# Mutating an antibody Fv against a Burkholderia acyl carrier protein

The target was an acyl carrier protein from Burkholderia, or possibly one domain of it. The Fv was modelled on a site made of several helices and the loops beside them, with many charged and polar side chains. All structures and binding effects here are computed predictions, and none is an experimental finding.

Target sequence: MTHTIDITETIHNTCRSVLGIPDLQSDEDFFERGVSSLTIVELQIQIEQLVQRQVPTSKLMAAPTVQGWSQVYREAAAS

Starting Fv: VH: EVQLVESGGGLVKPGGSLKLSCAASGFTFSEYRLSWVRQSPEKRLEWVATIFYQGGASYYPDSVKGRFTISRDNAKNTLYLQMSSLRSDDTAIYYCTRHSRRGSNMDYWGQGTILTVSS VL: DIVVTQSPKFMSTSAGDRVSITCKARQDIRNDLNWYQQKPGQSPKLLIYRASTRHTGVPDRFTGSGSGTDFTLTISSVQSEDVADYFCQQSYEFPLTFGAGTKLELK

HC and LC are the binder's heavy and light chains, each numbered sequentially. Every variant was built on, and compared with, the best design so far, called the template.

## LC p.Asp32Ala

LC Asp32, in CDR-L1, hydrogen-bonded to and packed against target Ser26. According to the prediction, alanine made the binder better at holding the target, and this variant became the template.

Ala32 only grazed Ser26, and LC Tyr92 stopped packing on target His12. However, HC Tyr59 gained packing on target Gly68, and HC Lys65 and Arg102 formed salt bridges with target Glu75 and Glu28. Removing a carboxylate near the target's acidic loop may have let the Fv settle more comfortably.

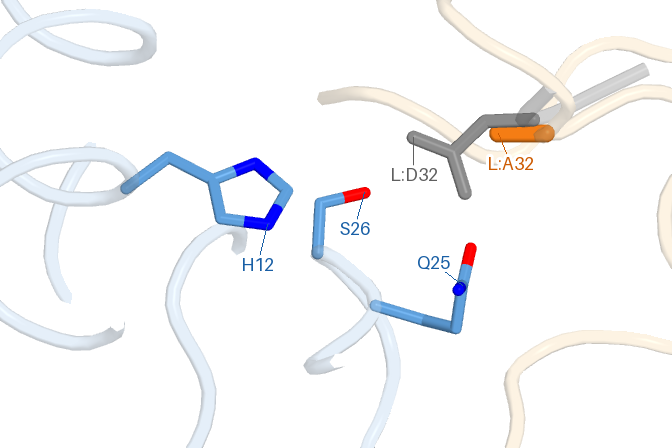
LC p.Asp32Ala near target His12, Gln25 and Ser26, with the old side chain gray, the new one orange and target residues blue. Dashes in these pictures mark polar contacts in a single prediction; the text goes by what most predictions agree on, which may be fewer bonds.

## HC p.Arg33Lys

HC Arg33, in CDR-H1, hydrogen-bonded to the backbone of target Asp27. With lysine there, predicted affinity fell sharply.

Lys33 merely brushed target Asp27, Thr65 and Gln67. LC Ser91 also lost a hydrogen bond to Asp27, and LC Tyr92 its packing on target Ser26. Since the charge was preserved, arginine's reach and hydrogen-bonding geometry probably mattered.

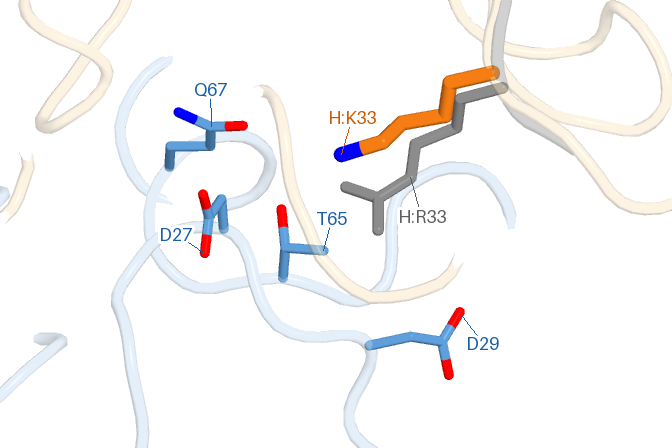
HC p.Arg33Lys with target Asp27, Asp29, Thr65 and Gln67.

## HC p.Tyr59Phe

HC Tyr59, in CDR-H2, lay against target Ala63, Gly68 and Gln71 and hydrogen-bonded to the Gly68 backbone. Given phenylalanine, the variant was expected to surpass the template in binding, and it was carried forward.

Phe59 gave up the hydrogen bond but kept the packing and added target Val72. This largely nonpolar patch seemed to suit a plain ring better than one with a hydroxyl to bury.

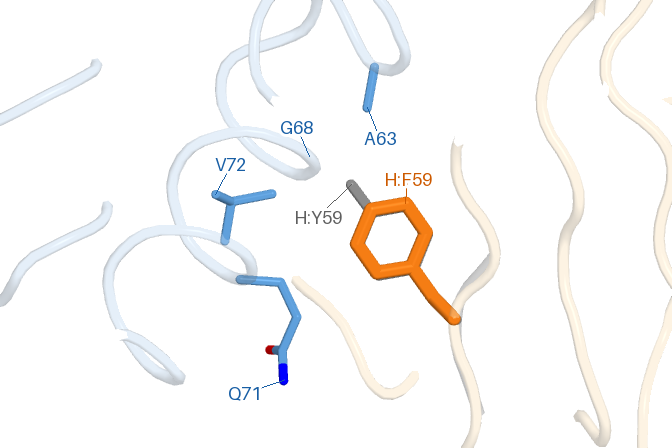
HC p.Tyr59Phe with target Ala63, Gly68, Gln71 and Val72.

## LC p.Arg30Tyr

In the template, LC Arg30 of CDR-L1 formed a salt bridge with target Glu9, packed on His12 and hydrogen-bonded to Asn13, while lying close to the target's Arg16. The prediction had tyrosine improving the binder's hold, so this became the template.

Tyr30 kept only the His12 packing, and LC Tyr92 gained a hydrogen bond to that histidine. Relief of repulsion from Arg16 plausibly outweighed the lost polar contacts.

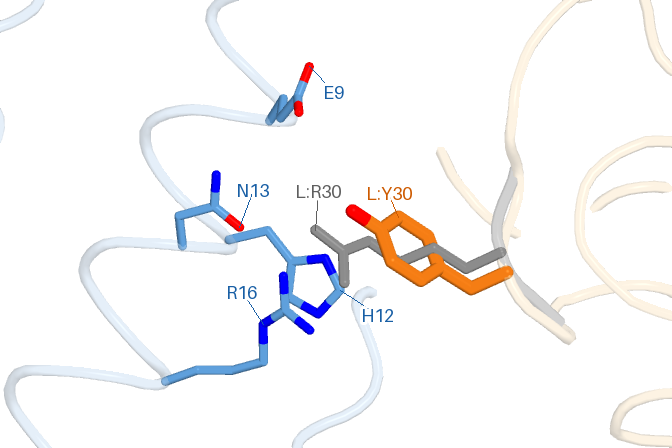
LC p.Arg30Tyr with target Glu9, His12, Asn13 and Arg16.

## HC p.Arg102Tyr

HC Arg102, in CDR-H3, packed and formed a salt bridge with target Glu28, but also sat near target Arg33. When tyrosine went in, computed affinity held, and the template stayed.

Tyr102 made only a glancing contact with target Asp27. An attraction and a repulsion disappeared together and may have cancelled.

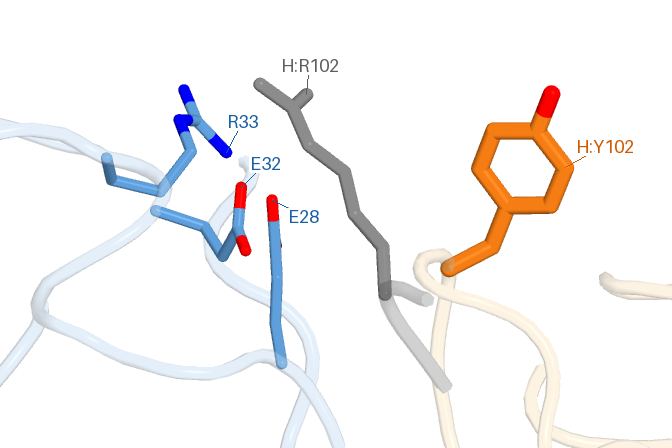
HC p.Arg102Tyr with target Glu28, Glu32 and Arg33.

## HC p.Arg101Thr

HC Arg101, also in CDR-H3, rested on target Glu32 and formed a salt bridge with it. The threonine variant was expected to roughly equal the template in binding and was not kept.

Thr101 hardly reached Glu32. The bridge apparently contributed little, as is common when water competes for both charges.

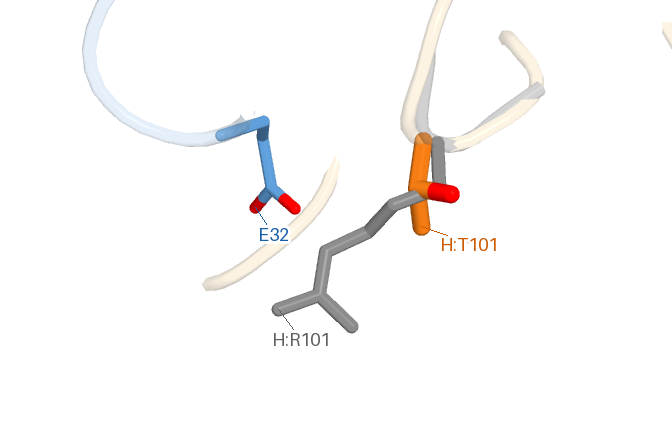
HC p.Arg101Thr with target Glu32.

## LC p.Tyr92Val

LC Tyr92, in CDR-L3, packed on target Thr8 and Ser26, hydrogen-bonded to His12 and used its backbone to bond with Ser26. According to the prediction, valine made the binder far worse at holding the target.

Val92 only skimmed target Thr8, Ser26 and Gln67, with neither hydrogen bond left. A short, branched side chain probably could not span helix and loop as tyrosine had.

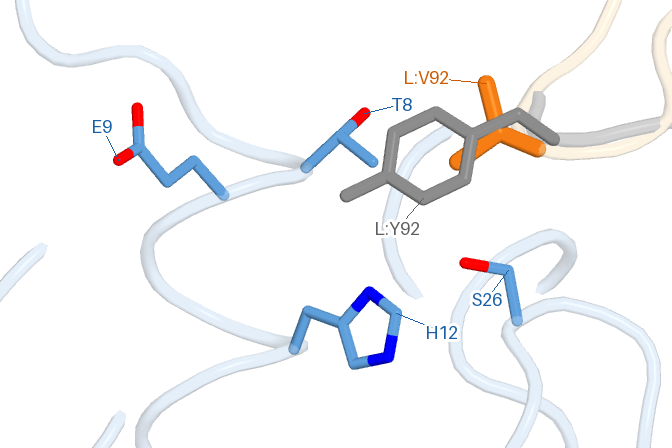
LC p.Tyr92Val with target Thr8, Glu9, His12 and Ser26.

## HC p.Tyr53Asn

HC Tyr53, in CDR-H2, hydrogen-bonded to target Asp29 and packed on both Asp29 and Pro64. With asparagine in its place, predicted affinity stayed about level, and the template was retained.

Asn53 had no lasting contact with the target. The contacts alone did not explain why that cost so little.

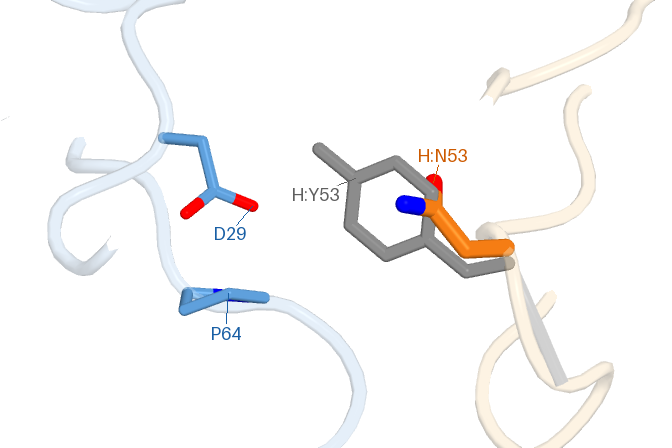
HC p.Tyr53Asn with target Asp29 and Pro64.

## HC p.Gly56Met

HC Gly56, in CDR-H2, just grazed target Ala62. Given methionine, the variant was expected to match the template in binding, and it was set aside.

Met56 touched Ala62 just as lightly, so the added bulk apparently found nothing to pack into.

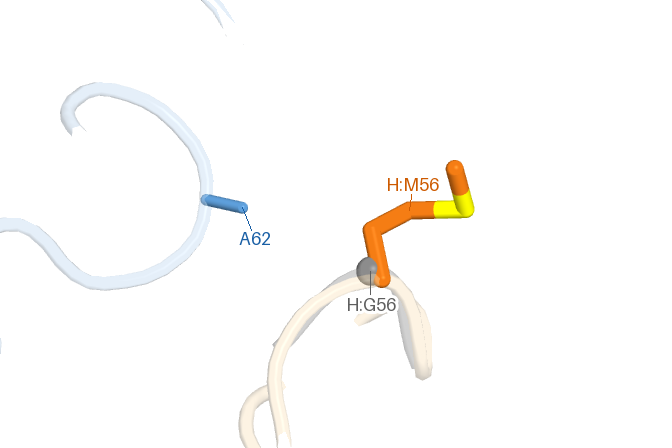
HC p.Gly56Met with target Ala62.

## HC p.Arg102His

This mutation again replaced the arginine that paired with target Glu28 near target Arg33. Histidine was predicted to leave the binder no better or worse at holding the target, so arginine stayed.

Like tyrosine, His102 only brushed target Asp27. Both results suggested that a positive charge gained little between oppositely charged neighbours.

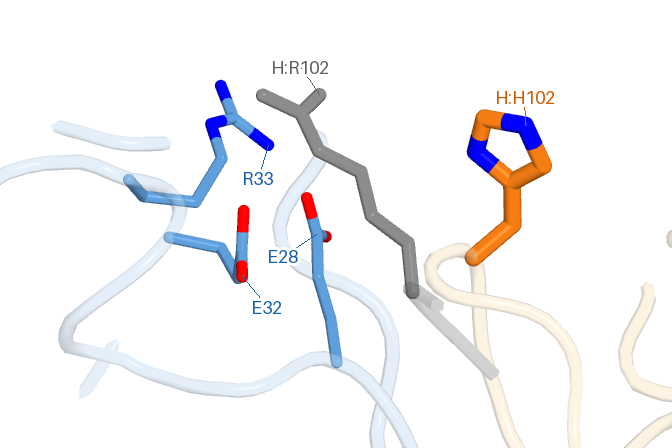
HC p.Arg102His with target Glu28, Glu32 and Arg33.

## LC p.Tyr92Gly

Here glycine replaced the tyrosine contacting target Thr8, His12 and Ser26. Computed affinity fell, though less steeply than with valine.

Gly92 kept only the backbone hydrogen bond to Ser26. Both replacements lost the ring's contacts, and preserving that bond may explain why glycine suffered less.

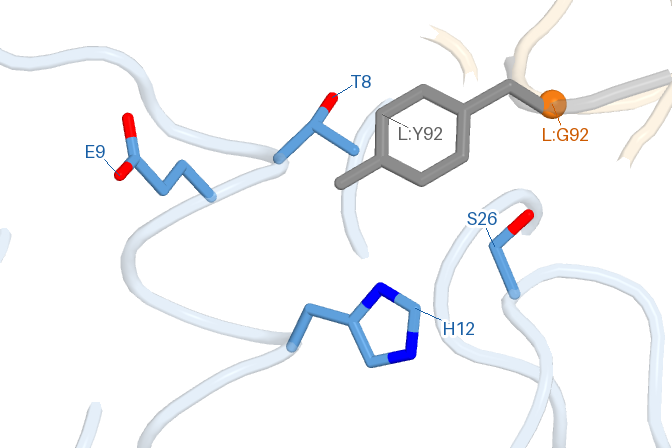
LC p.Tyr92Gly with target Thr8, Glu9, His12 and Ser26.

## HC p.Tyr53Phe

This mutation removed the hydroxyl from the tyrosine that bonded to target Asp29 and packed on Asp29 and Pro64. The variant was expected to fall short of the template in binding.

Phe53 kept the packing without the hydrogen bond. The ring may have shielded the carboxylate from water while offering it no partner. That would fit the asparagine result too, since Asn53 left Asp29 uncovered.

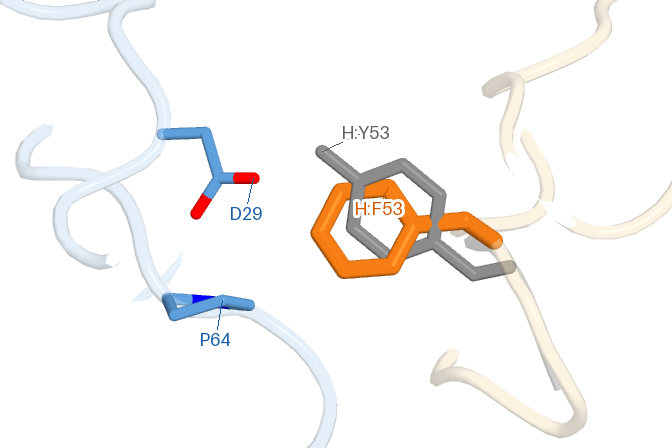
HC p.Tyr53Phe with target Asp29 and Pro64.

## LC p.Tyr30His

LC Tyr30, inherited from the earlier mutation, packed on target His12. According to the prediction, histidine left the binder's hold about the same, and tyrosine was kept.

His30 traded that packing for a hydrogen bond to target Glu9. Two mostly neutral residues doing equally well supported the idea that shedding arginine's charge was what had helped.

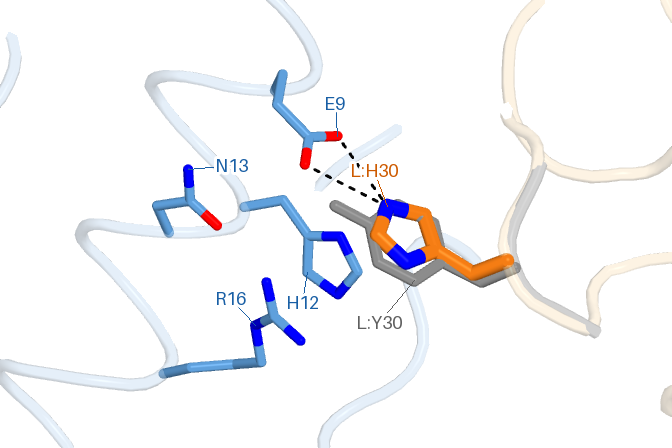
LC p.Tyr30His with target Glu9, His12, Asn13 and Arg16.

## HC p.Glu31Ser

HC Glu31, in CDR-H1, made no consistent contact with the target. When serine was put in, predicted affinity held, and the template did not change.

Ser31 made none either, so this position was probably too distant to matter.

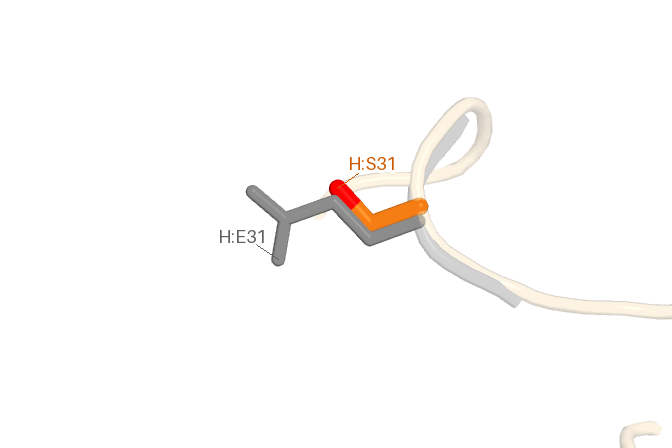
HC p.Glu31Ser, with no target residue close enough to be drawn.

## LC p.Leu96Phe

LC Leu96, in CDR-L3, lightly touched target Gln67. Given phenylalanine, the variant was expected to bind about as well as the template, and it was not adopted.

Phe96 packed on Gln67, and LC Tyr92 gained a backbone hydrogen bond to the same residue. The contacts left it unclear why these additions brought no benefit.

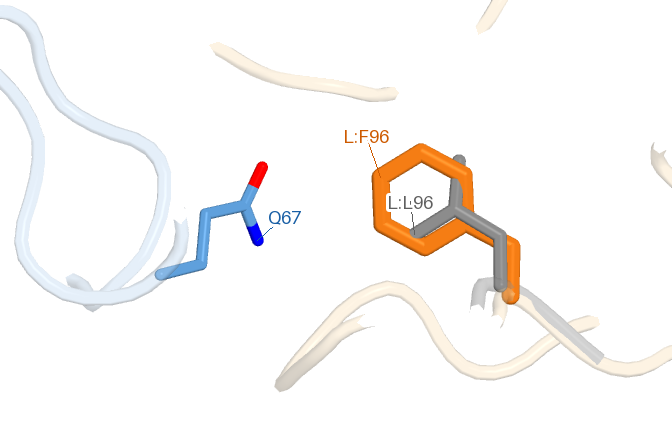
LC p.Leu96Phe with target Gln67.

## HC p.Gly103Thr

HC Gly103, in CDR-H3, made slight contact with target Asp27. Threonine was predicted to make the binder worse at holding the target.

Thr103 packed on Asp27, but neighbouring HC Ser104 lost its hydrogen bond to target Gln67. A branched side chain may have distorted a loop shape that glycine allowed.

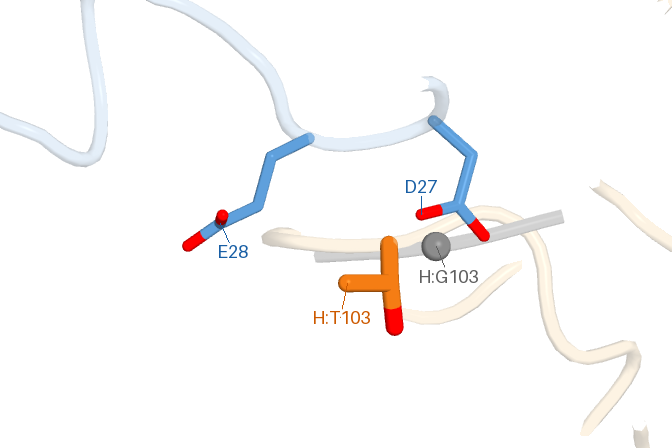
HC p.Gly103Thr with target Asp27 and Glu28.

## The resulting design

The best design combined HC p.Tyr59Phe with LC p.Arg30Tyr + p.Asp32Ala. It was predicted to bind far better than the starting Fv, and its interface was modelled with confidence.

Final Fv: VH: EVQLVESGGGLVKPGGSLKLSCAASGFTFSEYRLSWVRQSPEKRLEWVATIFYQGGASFYPDSVKGRFTISRDNAKNTLYLQMSSLRSDDTAIYYCTRHSRRGSNMDYWGQGTILTVSS VL: DIVVTQSPKFMSTSAGDRVSITCKARQDIYNALNWYQQKPGQSPKLLIYRASTRHTGVPDRFTGSGSGTDFTLTISSVQSEDVADYFCQQSYEFPLTFGAGTKLELK

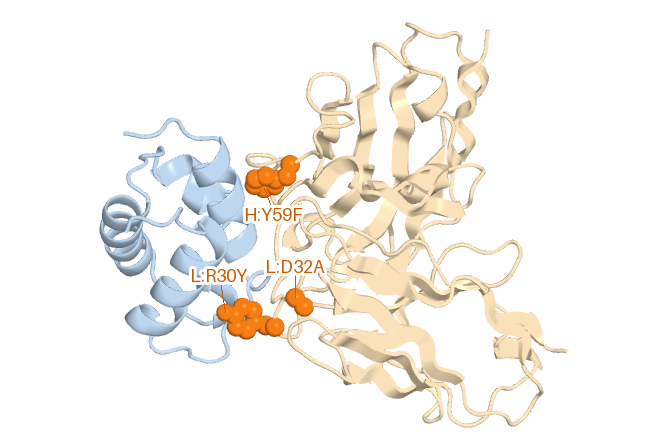
The whole final complex, with the target pale blue, the binder pale orange and side chains that differ from the start shown as orange spheres.

## What this target wanted from a binder

The predictions favored two anchors most clearly: arginine at HC 33, bonded to the backbone of target Asp27, and tyrosine at LC 92, spanning target Thr8, His12 and Ser26. They also favored phenylalanine at HC 59 against target Ala63, Gly68 and Val72, alanine over aspartate at LC 32, and tyrosine or histidine at LC 30. HC Phe52 and Ala57 packed around target Ala62 and Ala63, and LC Phe94 on target Gln67 and Gln71, but these went untested.

Individual salt bridges from HC 101 and 102 looked dispensable, and the changes tried at HC 31, HC 56 and LC 96 made little difference. The predictions argued against shortening either anchor, placing a positive charge beside target Arg16, covering target Asp29 with a ring that cannot hydrogen-bond, or putting a branched residue in place of HC Gly103.